Student: What is the target, and where does the binder sit?

Tutor: It is outer membrane protein N from Enterobacteriaceae. A 94-residue minibinder pairs its third strand with the target's last strand and lays its first helix across the adjoining sheet. All structures and binding changes here are computed, not measured.

Student: Here is the target: MKQVNAGGTIAGGDKADAWTAGLKYDANNIYLATMYSETRNMTPYGKTDTGYAGGVANKTQNFEVTAQYQFDFGLRPAVSFLMSKGKDLSYNNVNGDDKDLVKYADVGATYYFNKNLSTYVDYKINLLDDDDQFYKDAGISTDDIVALGMVYQF

And the starting binder: EIEKRFRLDDGDIILLYYRSGNFALFVLIYKVDNRYVIHFDLYSSPSGDKPNYNEVLQFFRDRLRRQYRDEEEQLFLFPLFQISLRLYRSLESQ

Here is the predicted structure of the unmutated complex.
């Protein structure tokens, strides 16, 4: 297994910093990867329209994992999981709690017709608690997403 | 054609969108290693609400990160991820 450590720091800002650690395996038509990161910055989350409240995440903890397989005939199924947790949120003085900002599973597949053309389908299964009023107040969607796409390169 | 109207450097993204009913169509055009890449992406929510642009963009960026697996490709894409929101907002305001 090849270990890859990809760290990053956002320089130049007050208290802005980030680190990332990950592992990947890419061999035998199998791709497995995981990543964990933490960020400290004044990153907005949610929606800050008139009549809606939003906020800034002081710290986030992020985790991702994916598993993919490349069939020789061109099909590449994939499953993935990603979550981002905001820490010590300051959202219009509503809670100083930790909240998941992103949490989903993804199931999909890509088909490569040739080196120039592929098509894909993805289904994002939203795992955020849709009963939690925080998501409604912040304008964060708890809905699933289906995507269908085509990629052409030349 | 579209290629002739858009002169792109590596790392630039053009996002065009169309919305109708409960779906969004995104056309993304970018250049990587002197290859032009065009995405035609249709997004919908099974619950009937159309997805938020920022959430669709984040979903797309997450997909690209999973797709481009080599360390050199990821380093190349990092500036794209930093400026993609800027280009997205410019196109949305049209």
């Amino acid at each position: 297994m090849k270990q890859v450590n990809a760290g990053g720091t956002i320089a130049g800002g007050d208290k802005a910093d980030a680190w990332t650690a990950g592992l990947k395996y890419d061999a035998n038509n199998i791709y497995l990867a995981t990543m964990y990161s933490e960020t400290r910055n004044m990153t907005p989350y949610g929606k800050t329209d008139t009549g809606y409240a939003g906020g800034v995440a002081n710290k986030t903890q992020n985790f991702e994992v994916t598993a993919q397989y490349q069939f020789d005939f061109g099909l590449r199924p994939a499953v993935s999981f990603l979550m981002s947790k905001g820490k010590d949120l300051s959202y219009n003085n509503v809670n100083g709690d930790d909240k998941d900002l992103v949490k989903y599973a993804d199931v999909g597949a890509t088909y490569y017709f040739n080196k120039n053309l592929s098509t894909y389908v993805d289904y994002k299964i939203n795992l955020l608690d849709d009963d939690d009023q925080f998501y409604k107040d912040a304008g964060i969607s708890t809905d699933d997403i289906v995507a269908l796409g085509m990629v052409y390169q030349f | 054609e579209i290629e002739k109207r858009f002169r792109l450097d590596d790392g630039d993204i053009i996002l065009l969108y169309y919305r109708s009913g409960n779906f969004a169509l995104f056309v993304l055009i970018y250049k990587v290693d002197n290859r032009y890449v065009i995405h035609f992406d249709l997004y919908s929510s099974p619950s009937g609400d159309k997805p938020n642009y920022n959430e669709v963009l984040q979903f797309f960026r997450d997909r690209l990160r999973r797709q481009y697996r080599d360390e050199e490709e990821q380093l190349f894409l990092f500036p794209l991820f930093q400026i993609s929101l800027r280009l997205y907002r410019s196109l949305e305001s049209q």

What does D62E+R63L+E71A do to the binder?

Tutor: In the helix, D62 hydrogen-bonds to target Y104, while R63 bonds to target T110 and salt-bridges D122. Loop residue E71 has no steady partner. Predicted affinity falls sharply, and no reliable complex emerges, perhaps because leucine cannot replace arginine's polar bonds.

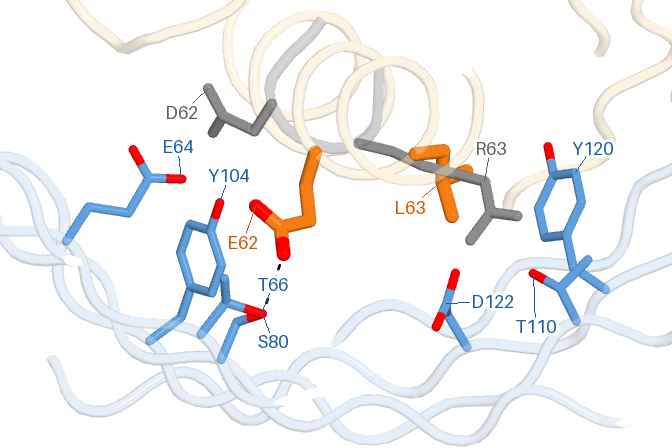
D62E+R63L near target Y104, T110 and D122, with old side chains gray, new ones orange and target residues blue. Here and below, any dashes link polar atoms that lie close in one sampled model; a bond that most other predictions lack is treated as absent in the text.

Student: And D41E+P46M+R66Q?

Tutor: Strand residue D41 bonds to target Y120, loop residue P46 rests against target Y123 and D144, and R66 grazes the sheet. The candidate ranks lower. E41 adds target A147, but M46 loses target Y123, which may outweigh its new backbone bond.

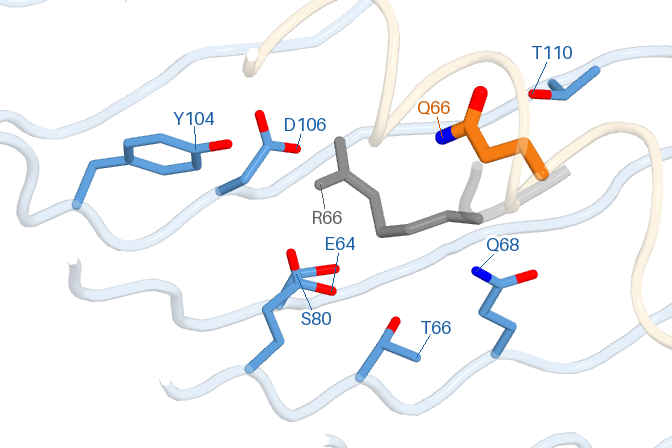
R66Q near target E64, Q68 and S80.

Student: What about L42F+Y43A+R69H?

Tutor: L42 pairs with target L148, Y43 covers target I145 and A147, and loop residue R69 salt-bridges target D26. Predicted affinity is essentially unchanged. F42 keeps the pairing, A43 loses target I145, and H69 bonds to target R76, so gains may offset losses.

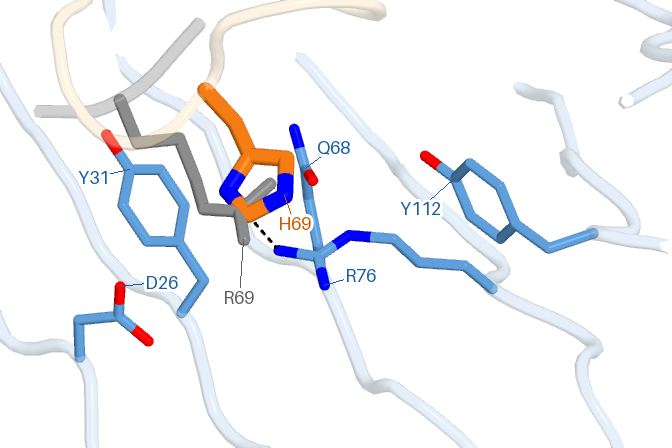
R69H near target D26, Y31 and R76.

Student: F40 pairs with the backbone of target M150. How does F40I+R63E+R69P fare?

Tutor: It ranks far worse, with no dependable pose. Both arginines' salt bridges are removed, and glutamate plausibly repels target D122.

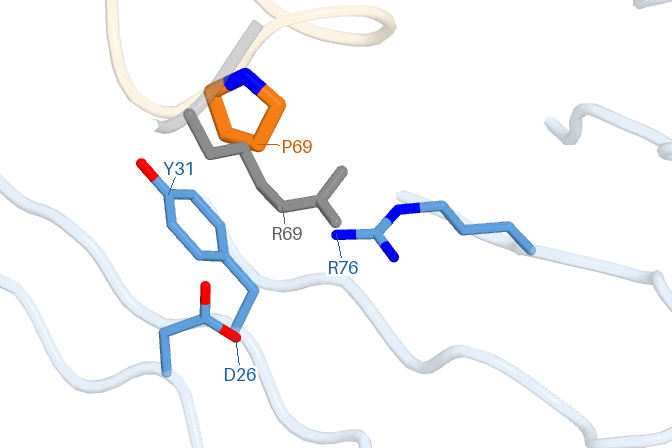
R69P near target D26, Y31 and R76.

Student: And V37Q+F59E+R65N?

Tutor: V37 touches target Q153. In the helix, F59 lies over target D106, D122 and K124, and R65 salt-bridges target E64. Predicted affinity falls steeply, leaving placement uncertain. An acid facing two aspartates is one likely cause.

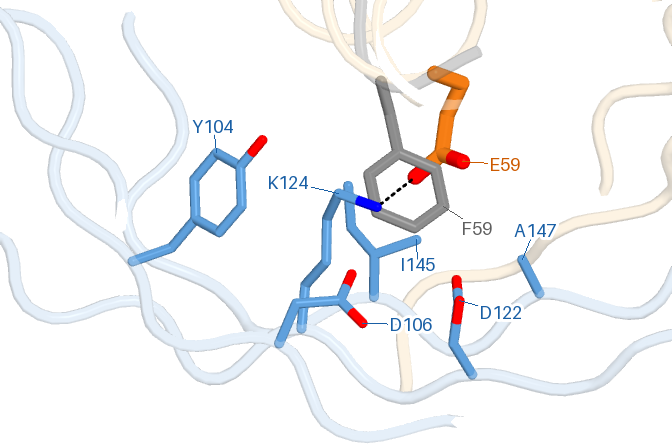
F59E near target D106, D122 and K124.

Student: What happens with R35H+R65K+R66N?

Tutor: Unlike R65, the binder's R35 and R66 only brush the target. The candidate underperforms in silico. K65 keeps the salt bridge and N66 bonds to target Q68, but the binder shifts and its P46 loses packing, possibly explaining the drop.

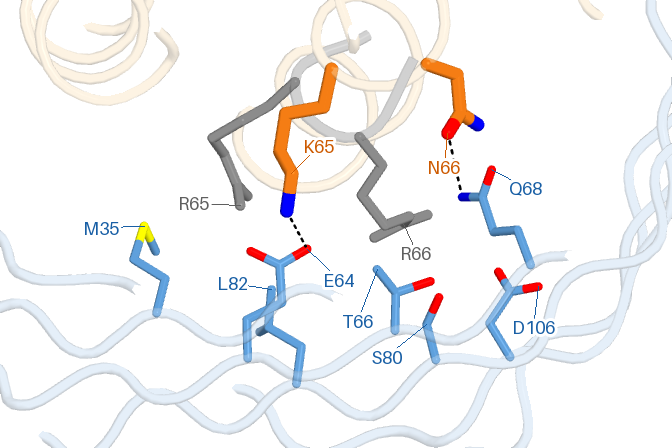
R65K+R66N near target E64 and Q68.

Student: I38 pairs with target Y152 and touches F154. What about I38L+R63E+R69S?

Tutor: It is predicted to impair binding severely. No trustworthy pose is available, though the lost salt bridges and repulsion from target D122 are again suspects.

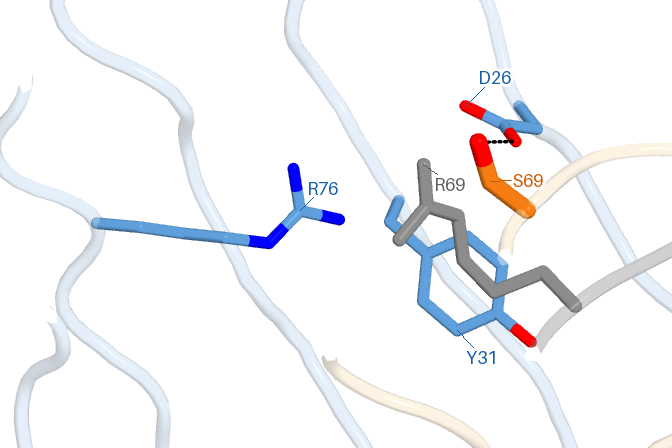
R69S near target D26, Y31 and R76.

Student: And Y36T+V37R+P46I?

Tutor: Y36 pairs with target F154, V37 meets target Q153, and P46 meets target Y123 and D144. Predicted affinity rises, making this the parent. T36 retains the pairing, R37 hydrogen-bonds to target Q153, and I46 adds contact with target V146 and backbone bonds to D143 and D144. Unlike proline, isoleucine has a backbone NH to donate, but so does the earlier methionine, so branched packing or the other mutations may matter.

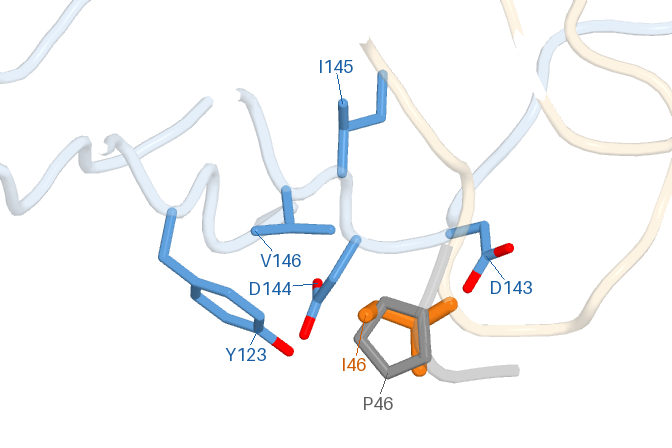
P46I near target Y123, D144 and V146.

Student: What does N34K+E55K+Y68W do?

Tutor: Loop residues N34 and Y68 skim the target, while helix residue E55 touches target I140 and bonds to the backbone of S141. The candidate ranks far lower, without a credible pose. Lysine probably cannot reproduce glutamate's hydrogen bond.

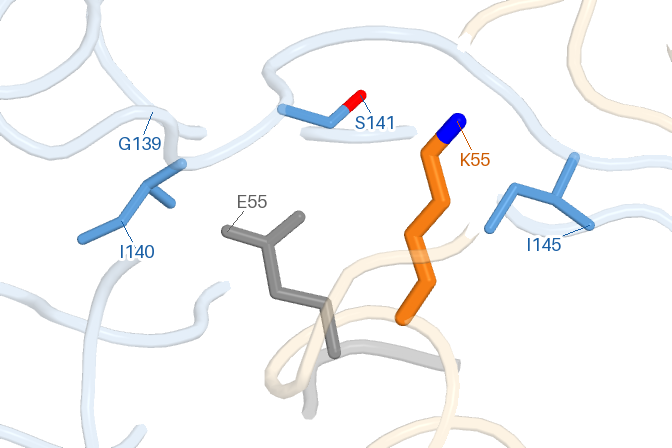
E55K near target I140 and S141.

Student: And I38Y+S45N+D62W?

Tutor: I38 pairs with target Y152, S45 makes little contact, and D62 meets target L82 and Y104. Predicted affinity falls a long way. W62 reaches target D106 and D122, but the binder's T36, I46 and E55 each lose packing. The added bulk may displace the binder.

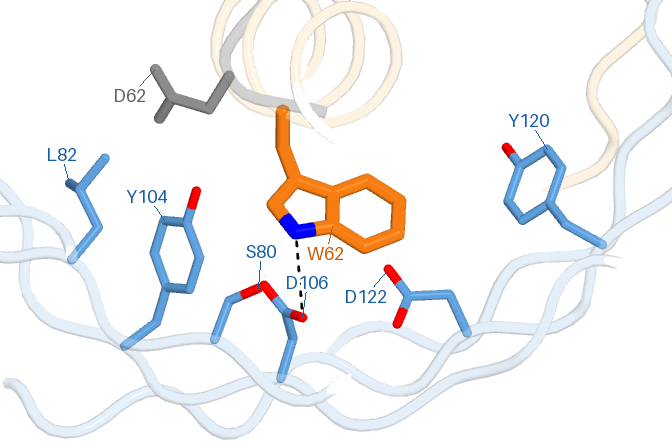
D62W near target Y104, D106 and D122.

Student: How about F59M+R61A+R63Y?

Tutor: F59 now covers target Y104, D106, K124 and I145, R61 lacks a steady partner, and R63 still bridges to target D122. This ranks worse. M59 keeps some packing and Y63 touches target Y120 and V151, which apparently cannot replace the charge pair.

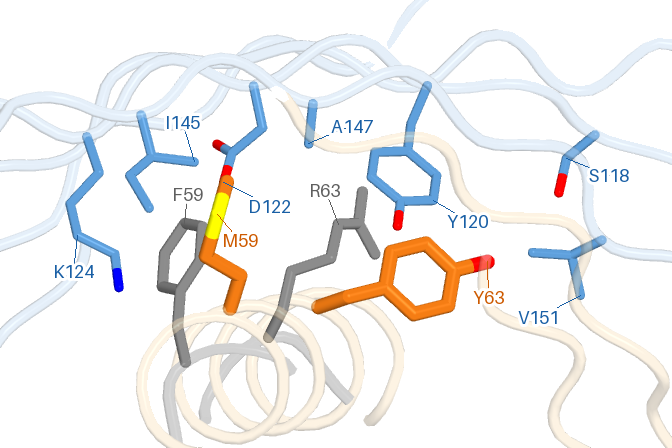
F59M+R63Y near target Y120, D122 and K124.

Student: What comes of D41Y+S47V+F59L?

Tutor: D41 bonds to target Y120, loop residue S47 bonds to target D143, and F59 spans the sheet. The candidate underperforms badly in silico. Y41 and V47 trade hydrogen bonds for packing, and L59 loses target Y104 and D106. Any of these could contribute.

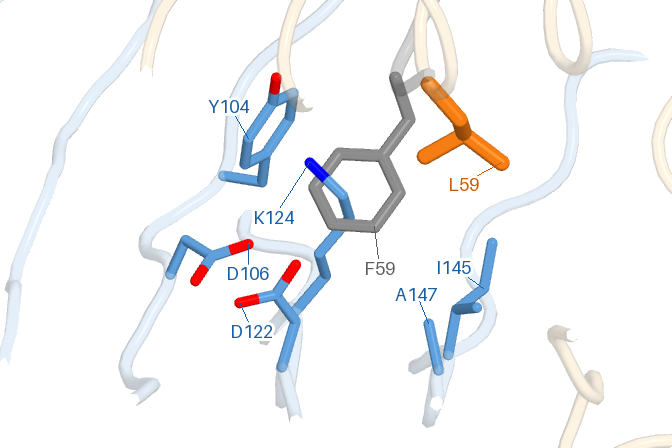
F59L near target Y104, K124 and I145.

Student: And E55D+R63E+F78R?

Tutor: E55 holds target S141, R63 holds target D122, and loop residue F78 touches target I10. Predicted affinity falls sharply. All those contacts vanish, with D55 meeting target I145 and E63 keeping only target Y120. Charge reversal again looks costly.

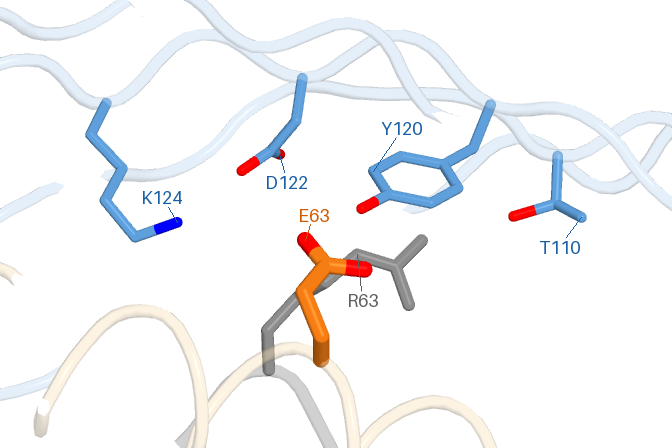
R63E near target T110, Y120 and D122.

Student: I46 nestles against target Y123 and V146. What if it changes alongside those two helix residues, in I46Y+E55M+R63Y?

Tutor: That ranks lower. Y46 keeps its backbone bonds but loses the packing, suggesting that a ring fits poorly. M55 and Y63 also give up polar bonds.

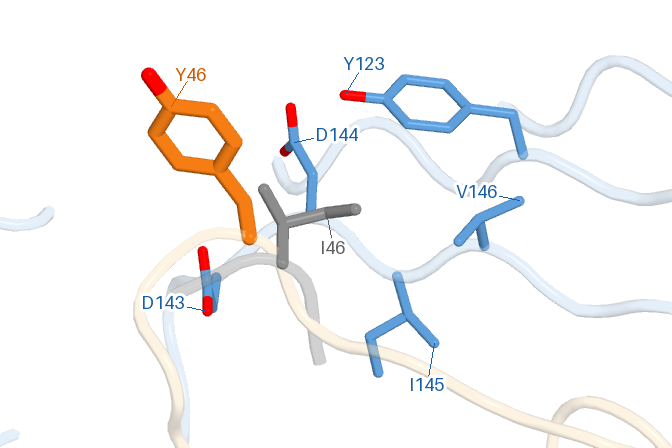
I46Y near target Y123, D144 and V146.

Student: And T36V+D41E+F81Y?

Tutor: T36 pairs with target F154, D41 bonds to target Y120, and loop residue F81 has no stable contact. The set is predicted to impair binding. V36 and E41 preserve those bonds, so local contacts explain little, though binder I46 slips off target V146.

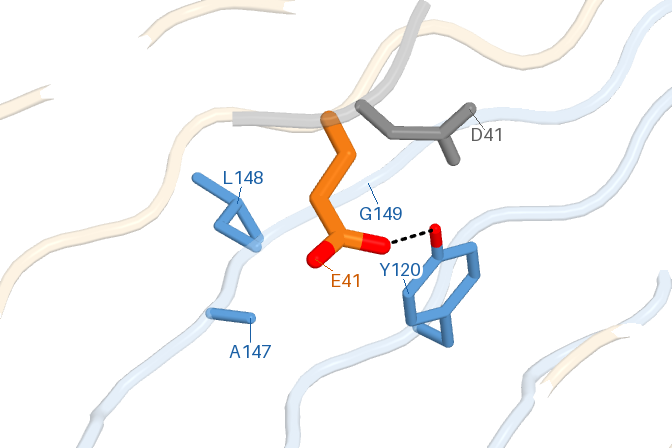
D41E near target Y120 and A147.

Student: What about I38V+F40I+D41G?

Tutor: I38 and F40 pair with target Y152 and M150, and D41 bonds to target Y120. This outperforms the parent in silico and replaces it. The pairing persists, and as G41 gives up its bond, binder H39 bonds to target Y120 instead. Branched residues suit strands, and smaller side chains may let the binder settle, but no mutation is tested alone.

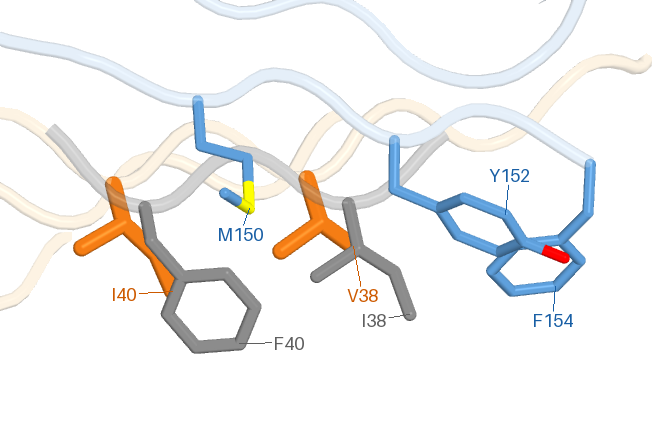
I38V+F40I near target M150, Y152 and F154.

Student: Which design is best overall?

Tutor: The one carrying Y36T+V37R+I38V+F40I+D41G+P46I, which ranks far better than the start: EIEKRFRLDDGDIILLYYRSGNFALFVLIYKVDNRTRVHIGLYSSISGDKPNYNEVLQFFRDRLRRQYRDEEEQLFLFPLFQISLRLYRSLESQ

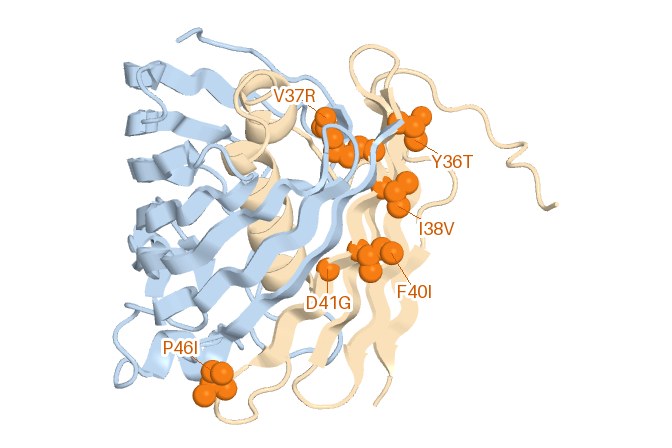
The final complex, with the target pale blue, the binder pale orange and mutated side chains as orange spheres.

Student: So what does this target want?

Tutor: The predictions favor backbone pairing from binder positions 36, 38, 40, 42 and 44 to target F154, Y152, M150, L148 and V146. On the binder, they favor compact branched residues at 36, 38 and 40, hydrogen-bonding side chains at 37, 39 and 47, little bulk at 41, and isoleucine at 46. The helix does best with glutamate at 55 for the target loop, phenylalanine at 59 across the sheet, and arginine at 63 against target D122.

Grouped mutations make individual blame uncertain, but the predictions argue against acids at binder positions 59 and 63, lysine at 55, and large rings at 38, 41, 46 and 62.